# Designing a nanobody against HicA

The target was the HicA protein from Micromonosporaceae: MEIGEAMQLIAEEAERQGFLVRQTRSSMWHFRKGNDNWLVSPKDAGDVLEVLRVLISAGLDWSLHKEG

The starting nanobody, numbered sequentially along its chain, was: QVQLVESGGGLVQAGGSLRLSCAASGSLTGIRGRGWYRQAPGKQRELVAAISSGGSIDYADSVKGRFTISRDNAKNTVYLQMNSLKPGDTAVYYCNLERRLRNIEIIYWGQGTQVTVSS

Co-folded model of the target and the binder:
């Protein structure tokens, strides 16, 4: 799975769960929930996994996507 | 995830002092900086003081000489010593913490503590 495709999946699910998400460039995303902000520019799969980890720590439920 | 807990706010007479504390817990790797901001009713949140991981300190002009930011890394706590308080310092004070992990920048905020300065 390409980085952009994975990030789009994460962004769409985060929006469904109440995060505000904006992609500011083809490789940069801004997530916001309450007073917390995540500005991310993932360059590899490790970065994508770290984005997912920090969002899960902030309350994102990713259980339905773990098989994917 | 990081939790920030502010304490030390309250009601104080003009000319008085308060010391705010902001204790951090949770995932505390990659800290780039800590800061204090304030927001009075009807106004935008403004920087009061910030301290970088390398120890560089920045103050708003309106508080220079009266406020001092400091930190205790062993307790993961930053402080704001506020002296010579003025009614114009009345605001909700928020601490923040900035982390960087790989190519991810994260900004956390506390829930705020009220400071009220009466004349």
């Amino acid at each position: 799975m390409e980085i952009g495709e994975a990030m789009q999946l994460i962004a769409e699910e985060a929006e469904r769960q109440g995060f505000l998400v904006r992609q500011t460039r083809s490789s940069m995303w801004h997530f916001r929930k309450g007073n917390d902000n995540w500005l991310v520019s993932p360059k590899d799969a490790g970065d994508v996994l770290e984005v997912l980890r920090v969002l899960i720590s902030a309350g994102l439920d990713w259980s339905l996507h773990k098989e994917g | 995830q990081v939790q920030l807990v502010e304490s030390g706010g309250g009601l104080v007479q003009a000319g008085g002092s308060l010391r705010l504390s902001c204790a951090a817990s949770g995932s505390l790797t990659g800290i780039r900086g800590r800061g204090w901001y304030r927001q009075a009713p009807g106004k935008q949140r403004e920087l009061v003081a910030a301290i970088s991981s390398g120890g560089s300190i920045d103050y708003a002009d309106s508080v220079k000489g009266r406020f001092t930011i400091s930190r205790d890394n062993a307790k993961n706590t930053v402080y704001l010593q506020m002296n010579s308080l003025k009614p114009g310092d009345t605001a909700v004070y928020y601490c923040n913490l900035e982390r960087r992990l790989r190519n991810i920048e994260i900004i956390y905020w506390g829930q705020g503590t009220q400071v009220t300065v009466s004349s």

All structures and effects on binding here are a model's predictions, plausible but unmeasured.

## Trial 1: R102L

R102L was predicted to be damaging. This CDR3 arginine had formed salt bridges with target D44 and D47 and lain against G46 and E50. With leucine, the model could not place the nanobody reliably, probably because a hydrocarbon side chain cannot complement that acidic patch.

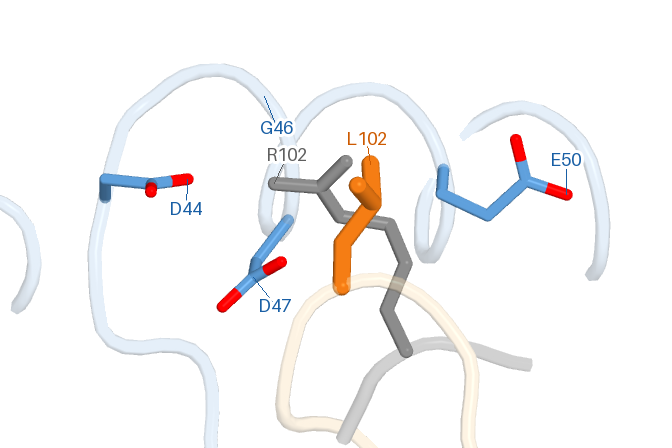
R102L near target D44, D47 and E50, with the old side chain gray, the new one orange and target residues blue. Only one of the repeated predictions is pictured each time, with dashes for its possible hydrogen bonds; the text counts only contacts that most of the models share.

## Trial 2: R102P + I106V + Y108I

Computed binding went down with R102P + I106V + Y108I, and the pose became uncertain. Proline removed the same positive charge, valine shortened a side chain touching target W38 and V54, and isoleucine replaced a tyrosine that grazed target D36. Losing the arginine may have been enough.

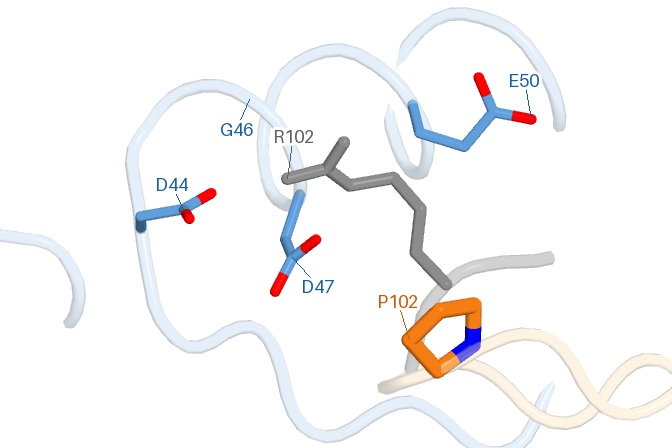
R102P beside target D44, G46, D47 and E50.

## Trial 3: G33A + D58N + I107P

G33A + D58N + I107P came out behind in the prediction, with no dependable binding mode. Binder positions 33 (CDR1) and 58 (CDR2) had made no consistent contact, but I107 had paired its backbone with target N37. Proline lacks an amide hydrogen, making it the likeliest culprit.

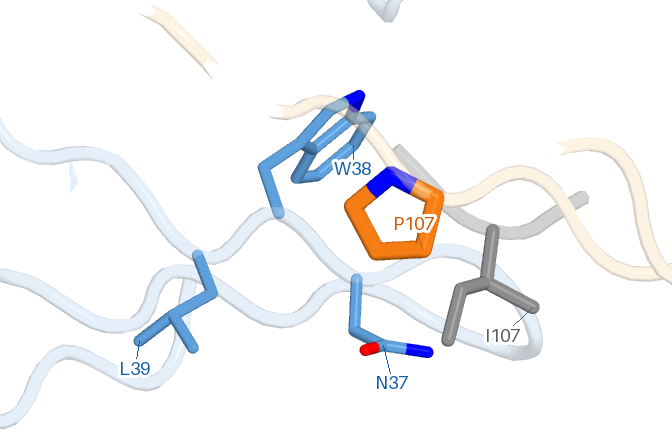
I107P alongside target N37, W38 and L39.

## Trial 4: D58N + I106M + I107W

Predicted affinity increased with D58N + I106M + I107W, which became the working design. W107 kept the backbone bond to target N37 and laid its ring over N37 and L39, while binder Y108 settled against target D36. M106 retained target W38 but lost V54, and N58 stayed off the interface. The tryptophan's broad surface plausibly helped, though it was not tested alone.

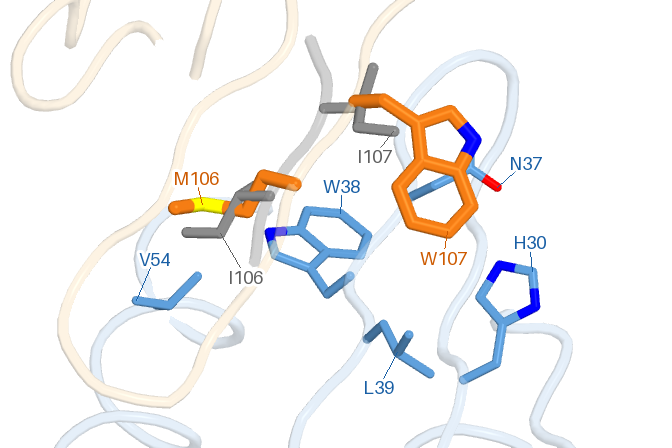
I107W and I106M among target H30, N37, W38, L39 and V54.

## Trial 5: S56G + E105L + W107K

S56G + E105L + W107K was predicted to destabilize the complex. Binder positions 105 and 107 kept their backbone bonds to target L39 and N37, and position 56 made no lasting contact either way. Lysine, however, lost the tryptophan's side-chain packing, suggesting that backbone pairing is only part of what position 107 offers.

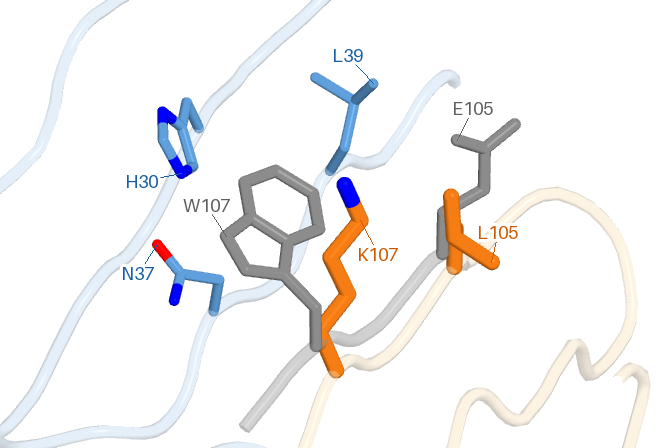
W107K and E105L near target H30, N37 and L39.

## Trial 6: R102K + I104K + M106I

With R102K + I104K + M106I, predicted affinity decreased sharply and no convincing pose emerged. I104 had nestled against target V40, V51 and E50, where lysine risks burying its charge between valines. K102 preserved the charge but not arginine's hydrogen-bonding geometry. M106I merely restored the starting residue, so suspicion falls on the lysines.

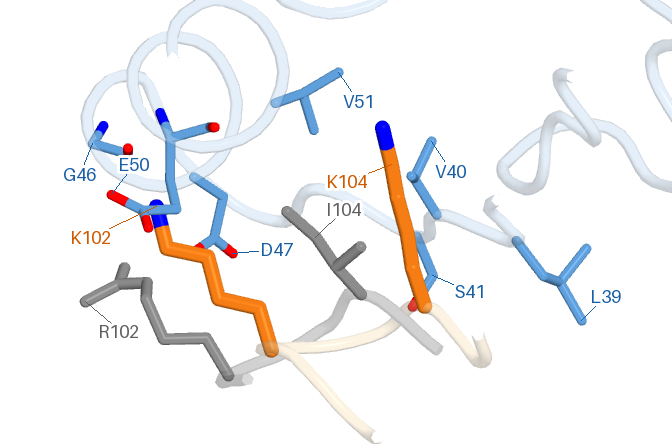
I104K and R102K laid onto the earlier design's pose, near target V40, D47, E50 and V51.

## Trial 7: N103Y + E105G + Y108D

N103Y + E105G + Y108D came out far behind in the prediction, its placement unresolved. Binder N103 and E105 had made backbone bonds to target S41 and L39. Glycine may have loosened that pairing, tyrosine may have crowded it, and D108 would bring a negative charge toward target D36.

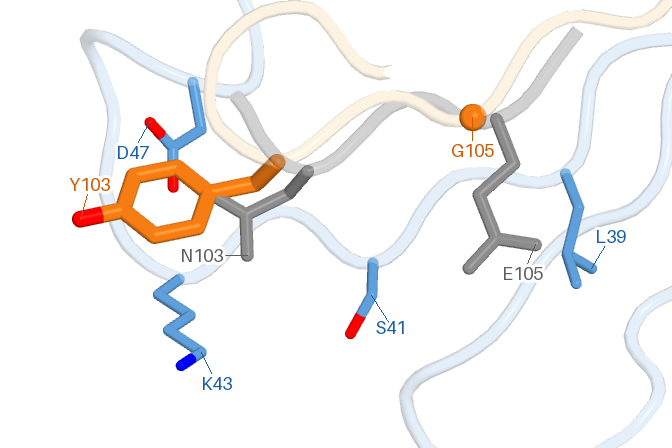
N103Y and E105G near target L39, S41, K43 and D47.

## Trial 8: N103D

N103D lowered computed binding. The backbone bond to target S41 survived, but the new carboxylate sat close to target D47. Since asparagine and aspartate have nearly the same shape, charge repulsion is the natural reading.

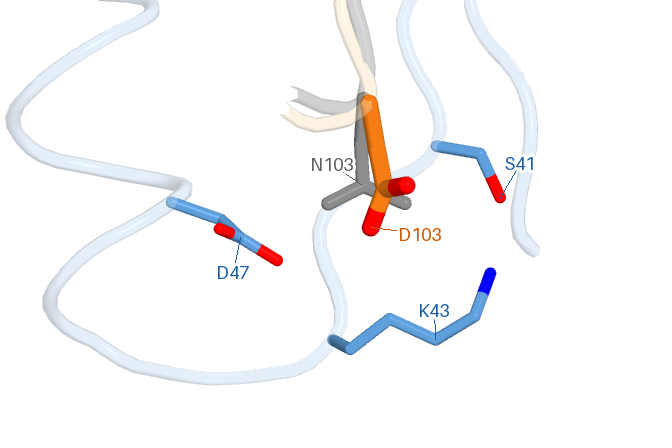
N103D beside target S41, K43 and D47.

## Trial 9: Y108H

Y108H was predicted to be advantageous and joined the working design. Tyrosine had only rested against target D36, whereas histidine kept that contact and added a hydrogen bond. The smaller ring apparently put a donor where the carboxylate could use it.

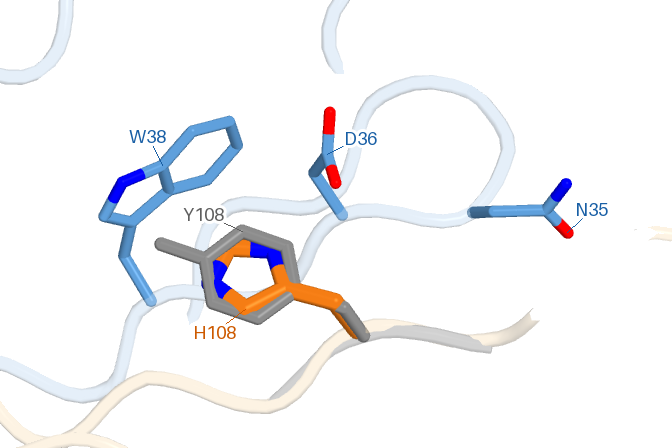
Y108H next to target N35, D36 and W38.

## Trial 10: E105L + W107A + H108Y

Computed binding fell steeply with E105L + W107A + H108Y. Alanine gave up the tryptophan's contacts with target H30, N37 and L39, and tyrosine forfeited the hydrogen bond to D36. Binder I104 and W109 also lost packing. L105 now touched target L39, and binder R102 and N103 gained contacts, but these evidently did not compensate.

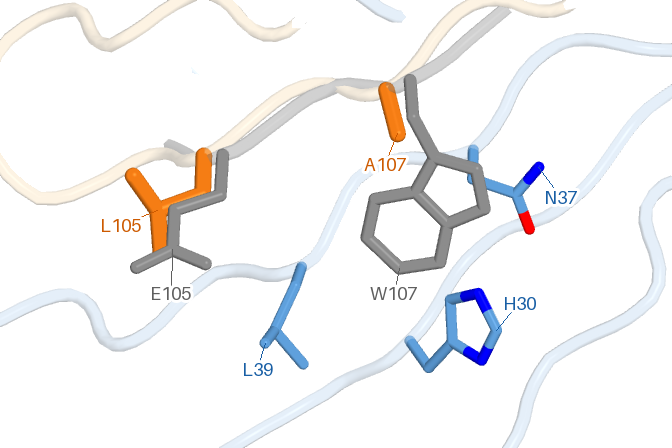
W107A and E105L facing target H30, N37 and L39.

## Trial 11: R102T + N103K + I104L

R102T + N103K + I104L was predicted to be damaging. In this working design, R102 had touched only target E50, and threonine lost even that. K103 lay against target D47 but without asparagine's hydrogen bonds to D47 and the S41 backbone. L104 kept most of isoleucine's contacts, missing target W38. The lost hydrogen bonds may have mattered most.

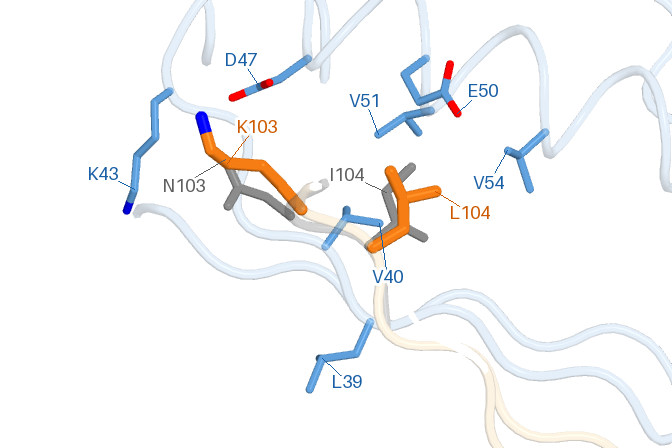
I104L and N103K among target V40, D47, E50, V51 and V54.

## Trial 12: R102N + I104L + M106R

R102N + I104L + M106R was predicted to destabilize the complex severely, leaving its geometry in doubt. L104 had been compatible with a defined pose in the previous trial, as had losing R102. That points tentatively to R106, a charged residue replacing the methionine against target W38.

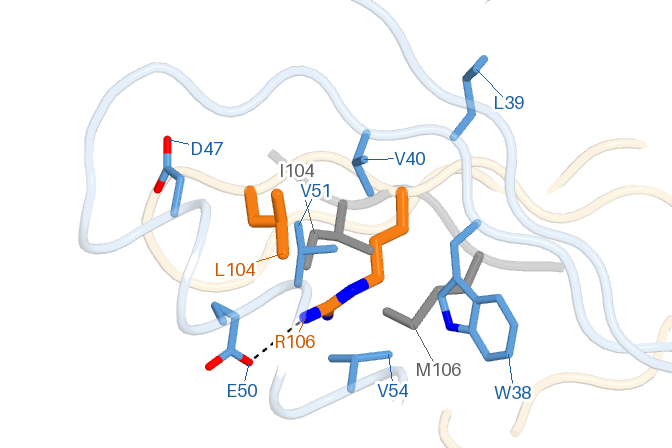
I104L and M106R near target W38, V40, V51 and V54.

## Trial 13: I104T + E105K + M106I

I104T + E105K + M106I came out ahead in the prediction and was carried forward. T104 kept only target V40 from isoleucine's broad hydrophobic footprint, while I106 touched W38 and regained V54. K105 preserved the backbone bond to target L39. Binder L101, R102 and N103 gained contacts with target E50, G46 and D47, respectively, though W107 lost a hydrogen bond to N37. The charge reversal may suit this acidic target, but the contacts do not reveal which mutation helped.

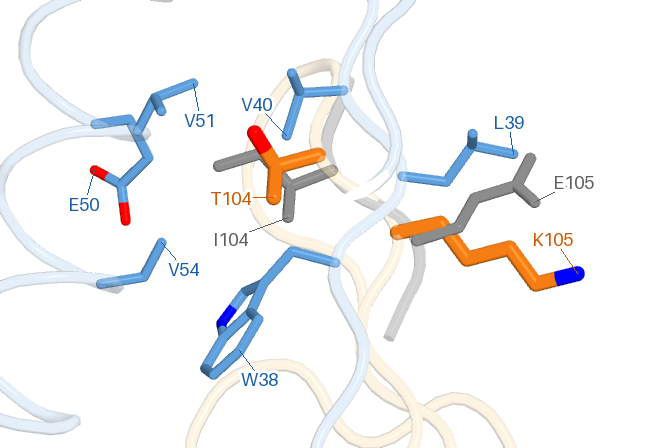
I104T and E105K near target W38, L39, V40 and V54.

## Trial 14: L101G

Predicted affinity decreased with L101G. Leucine had leaned on target E50; glycine lost that contact, and neighboring binder R102 left E50 too. The leucine probably both covers the target helix and steadies this part of CDR3.

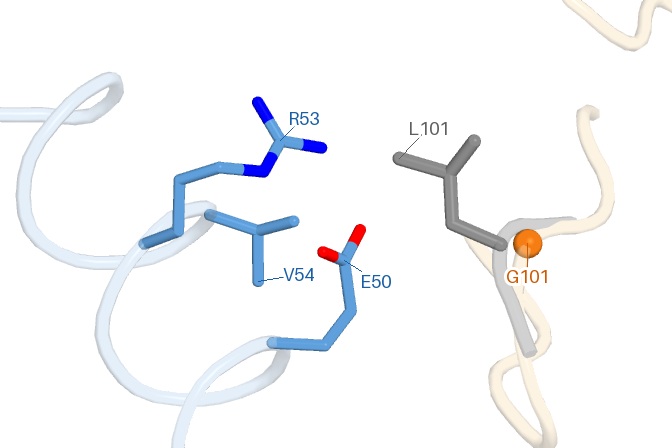
L101G opposite target E50, R53 and V54.

## Trial 15: T104H + K105R + I106T

T104H + K105R + I106T reduced computed binding. H104 still touched target V40 and R105 still paired with the L39 backbone, but T106 reached only W38, losing V54. Binder L101 and R102 also shed contacts with the helix. A smaller, more polar residue at 106 may have weakened the hold on that side.

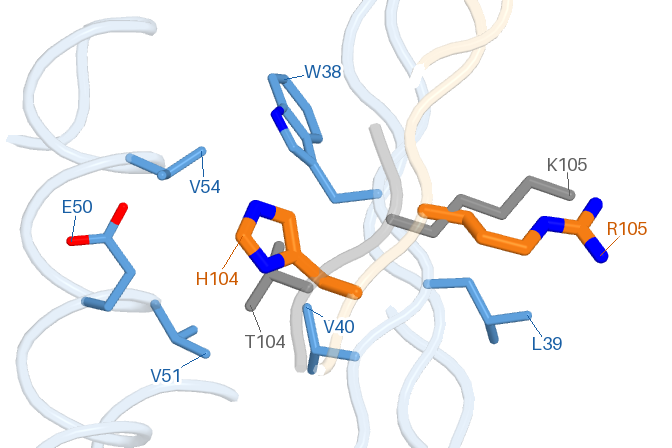
T104H and K105R near target L39, V40, E50 and V51.

## Trial 16: N103G + K105Q + I106A

The prediction put N103G + K105Q + I106A behind the working design. Backbone bonds to target S41 and L39 persisted, but glycine lost the hydrogen bond to D47, and alanine only brushed N37 and W38, falling short of V54. Binder L101 and R102 slipped off target E50. Again, backbone pairing seemed insufficient without supporting side chains.

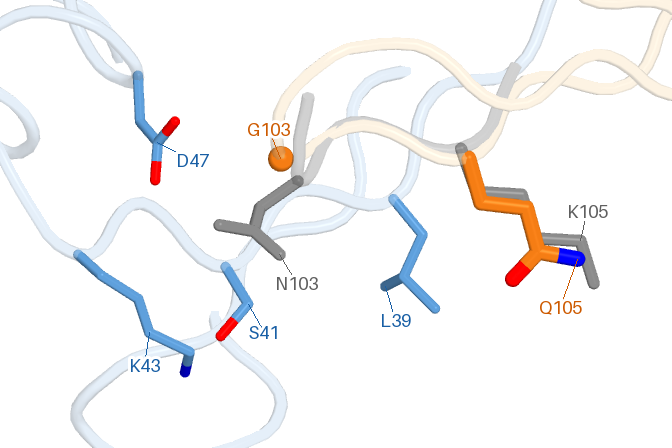
N103G and K105Q beside target L39, S41, K43 and D47.

## Trial 17: N103S + K105P + I106N

N103S + K105P + I106N was predicted to be very damaging, and the model found no trustworthy arrangement. Proline cannot donate a backbone hydrogen bond, which would presumably disrupt pairing with target L39. Serine also shortened the side chain that had reached target D47, and N106 offered a polar amide to W38 and V54.

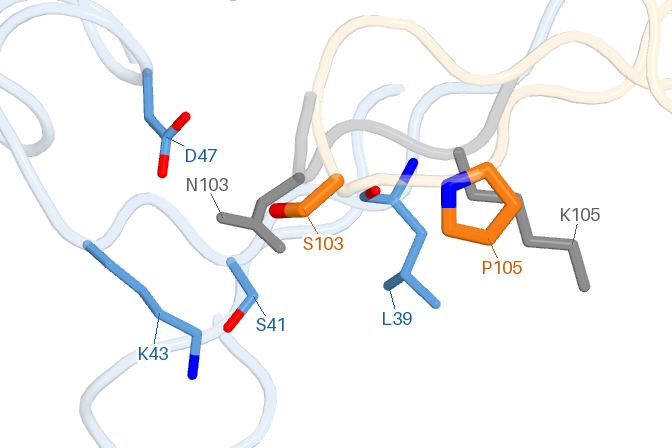
N103S and K105P laid onto the earlier design's pose, near target L39, S41 and D47.

## Trial 18: R102S + N103R + I106F

Predicted affinity decreased greatly with R102S + N103R + I106F. Serine abandoned the salt bridges to target D44 and D47. R103 made its own bridge to D47 and touched K43, but lost the backbone bond to S41. F106 contacted target W38 without V54, and binder L101 left E50. Shifting the arginine along by one residue apparently could not offset these losses.

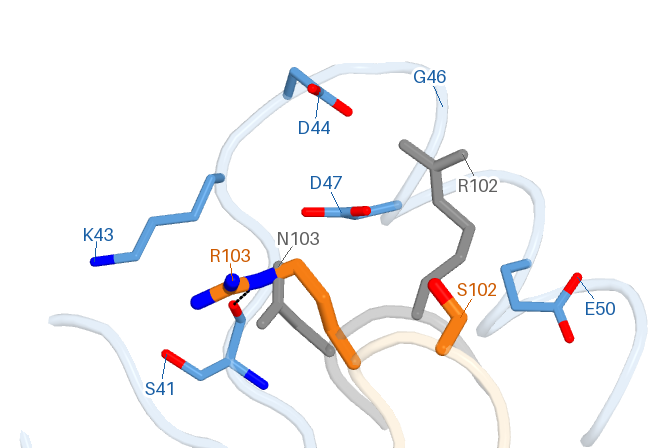
N103R and R102S among target S41, K43, D44 and D47.

## The final design

The best design came from trial 13 and carried D58N + I104T + E105K + I107W + Y108H. It came out far ahead of the start in the prediction, with a confidently modelled interface.

Its sequence was: QVQLVESGGGLVQAGGSLRLSCAASGSLTGIRGRGWYRQAPGKQRELVAAISSGGSINYADSVKGRFTISRDNAKNTVYLQMNSLKPGDTAVYYCNLERRLRNTKIWHWGQGTQVTVSS

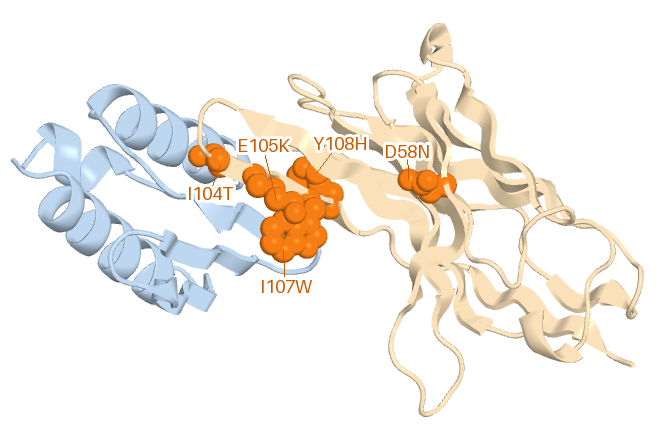
The whole final complex, with the target pale blue, the binder pale orange and side chains that differ from the start as orange spheres.

## What this target wants from a binder

The predictions favored an extended CDR3 running along the target's strand, with binder positions 103, 105, 107 and 109 paired through the backbone to target S41, L39, N37 and N35. Framework Q1 added hydrogen bonds to target D36, S57 and A58.

At the acidic end, they favored leucine at 101 against target E50, arginine at 102 for D44 and D47, and neutral asparagine at 103 bonding to D47. In the middle, isoleucine at 106 spanned target W38 and V54, although methionine also appeared in an improved design. Threonine sufficed at 104, and lysine suited 105, but those two were only tested together. At the far end, the predictions favored a large aromatic at 107 over target H30, N37 and L39, and histidine at 108 bonding to D36.

They argued against removing R102, trimming L101 or placing a negative charge at 103. With less certainty, since the mutations came in groups, they also disfavored proline at 105 or 107, a positive charge at 104, small or polar residues at 106, and loss of the ring at 107.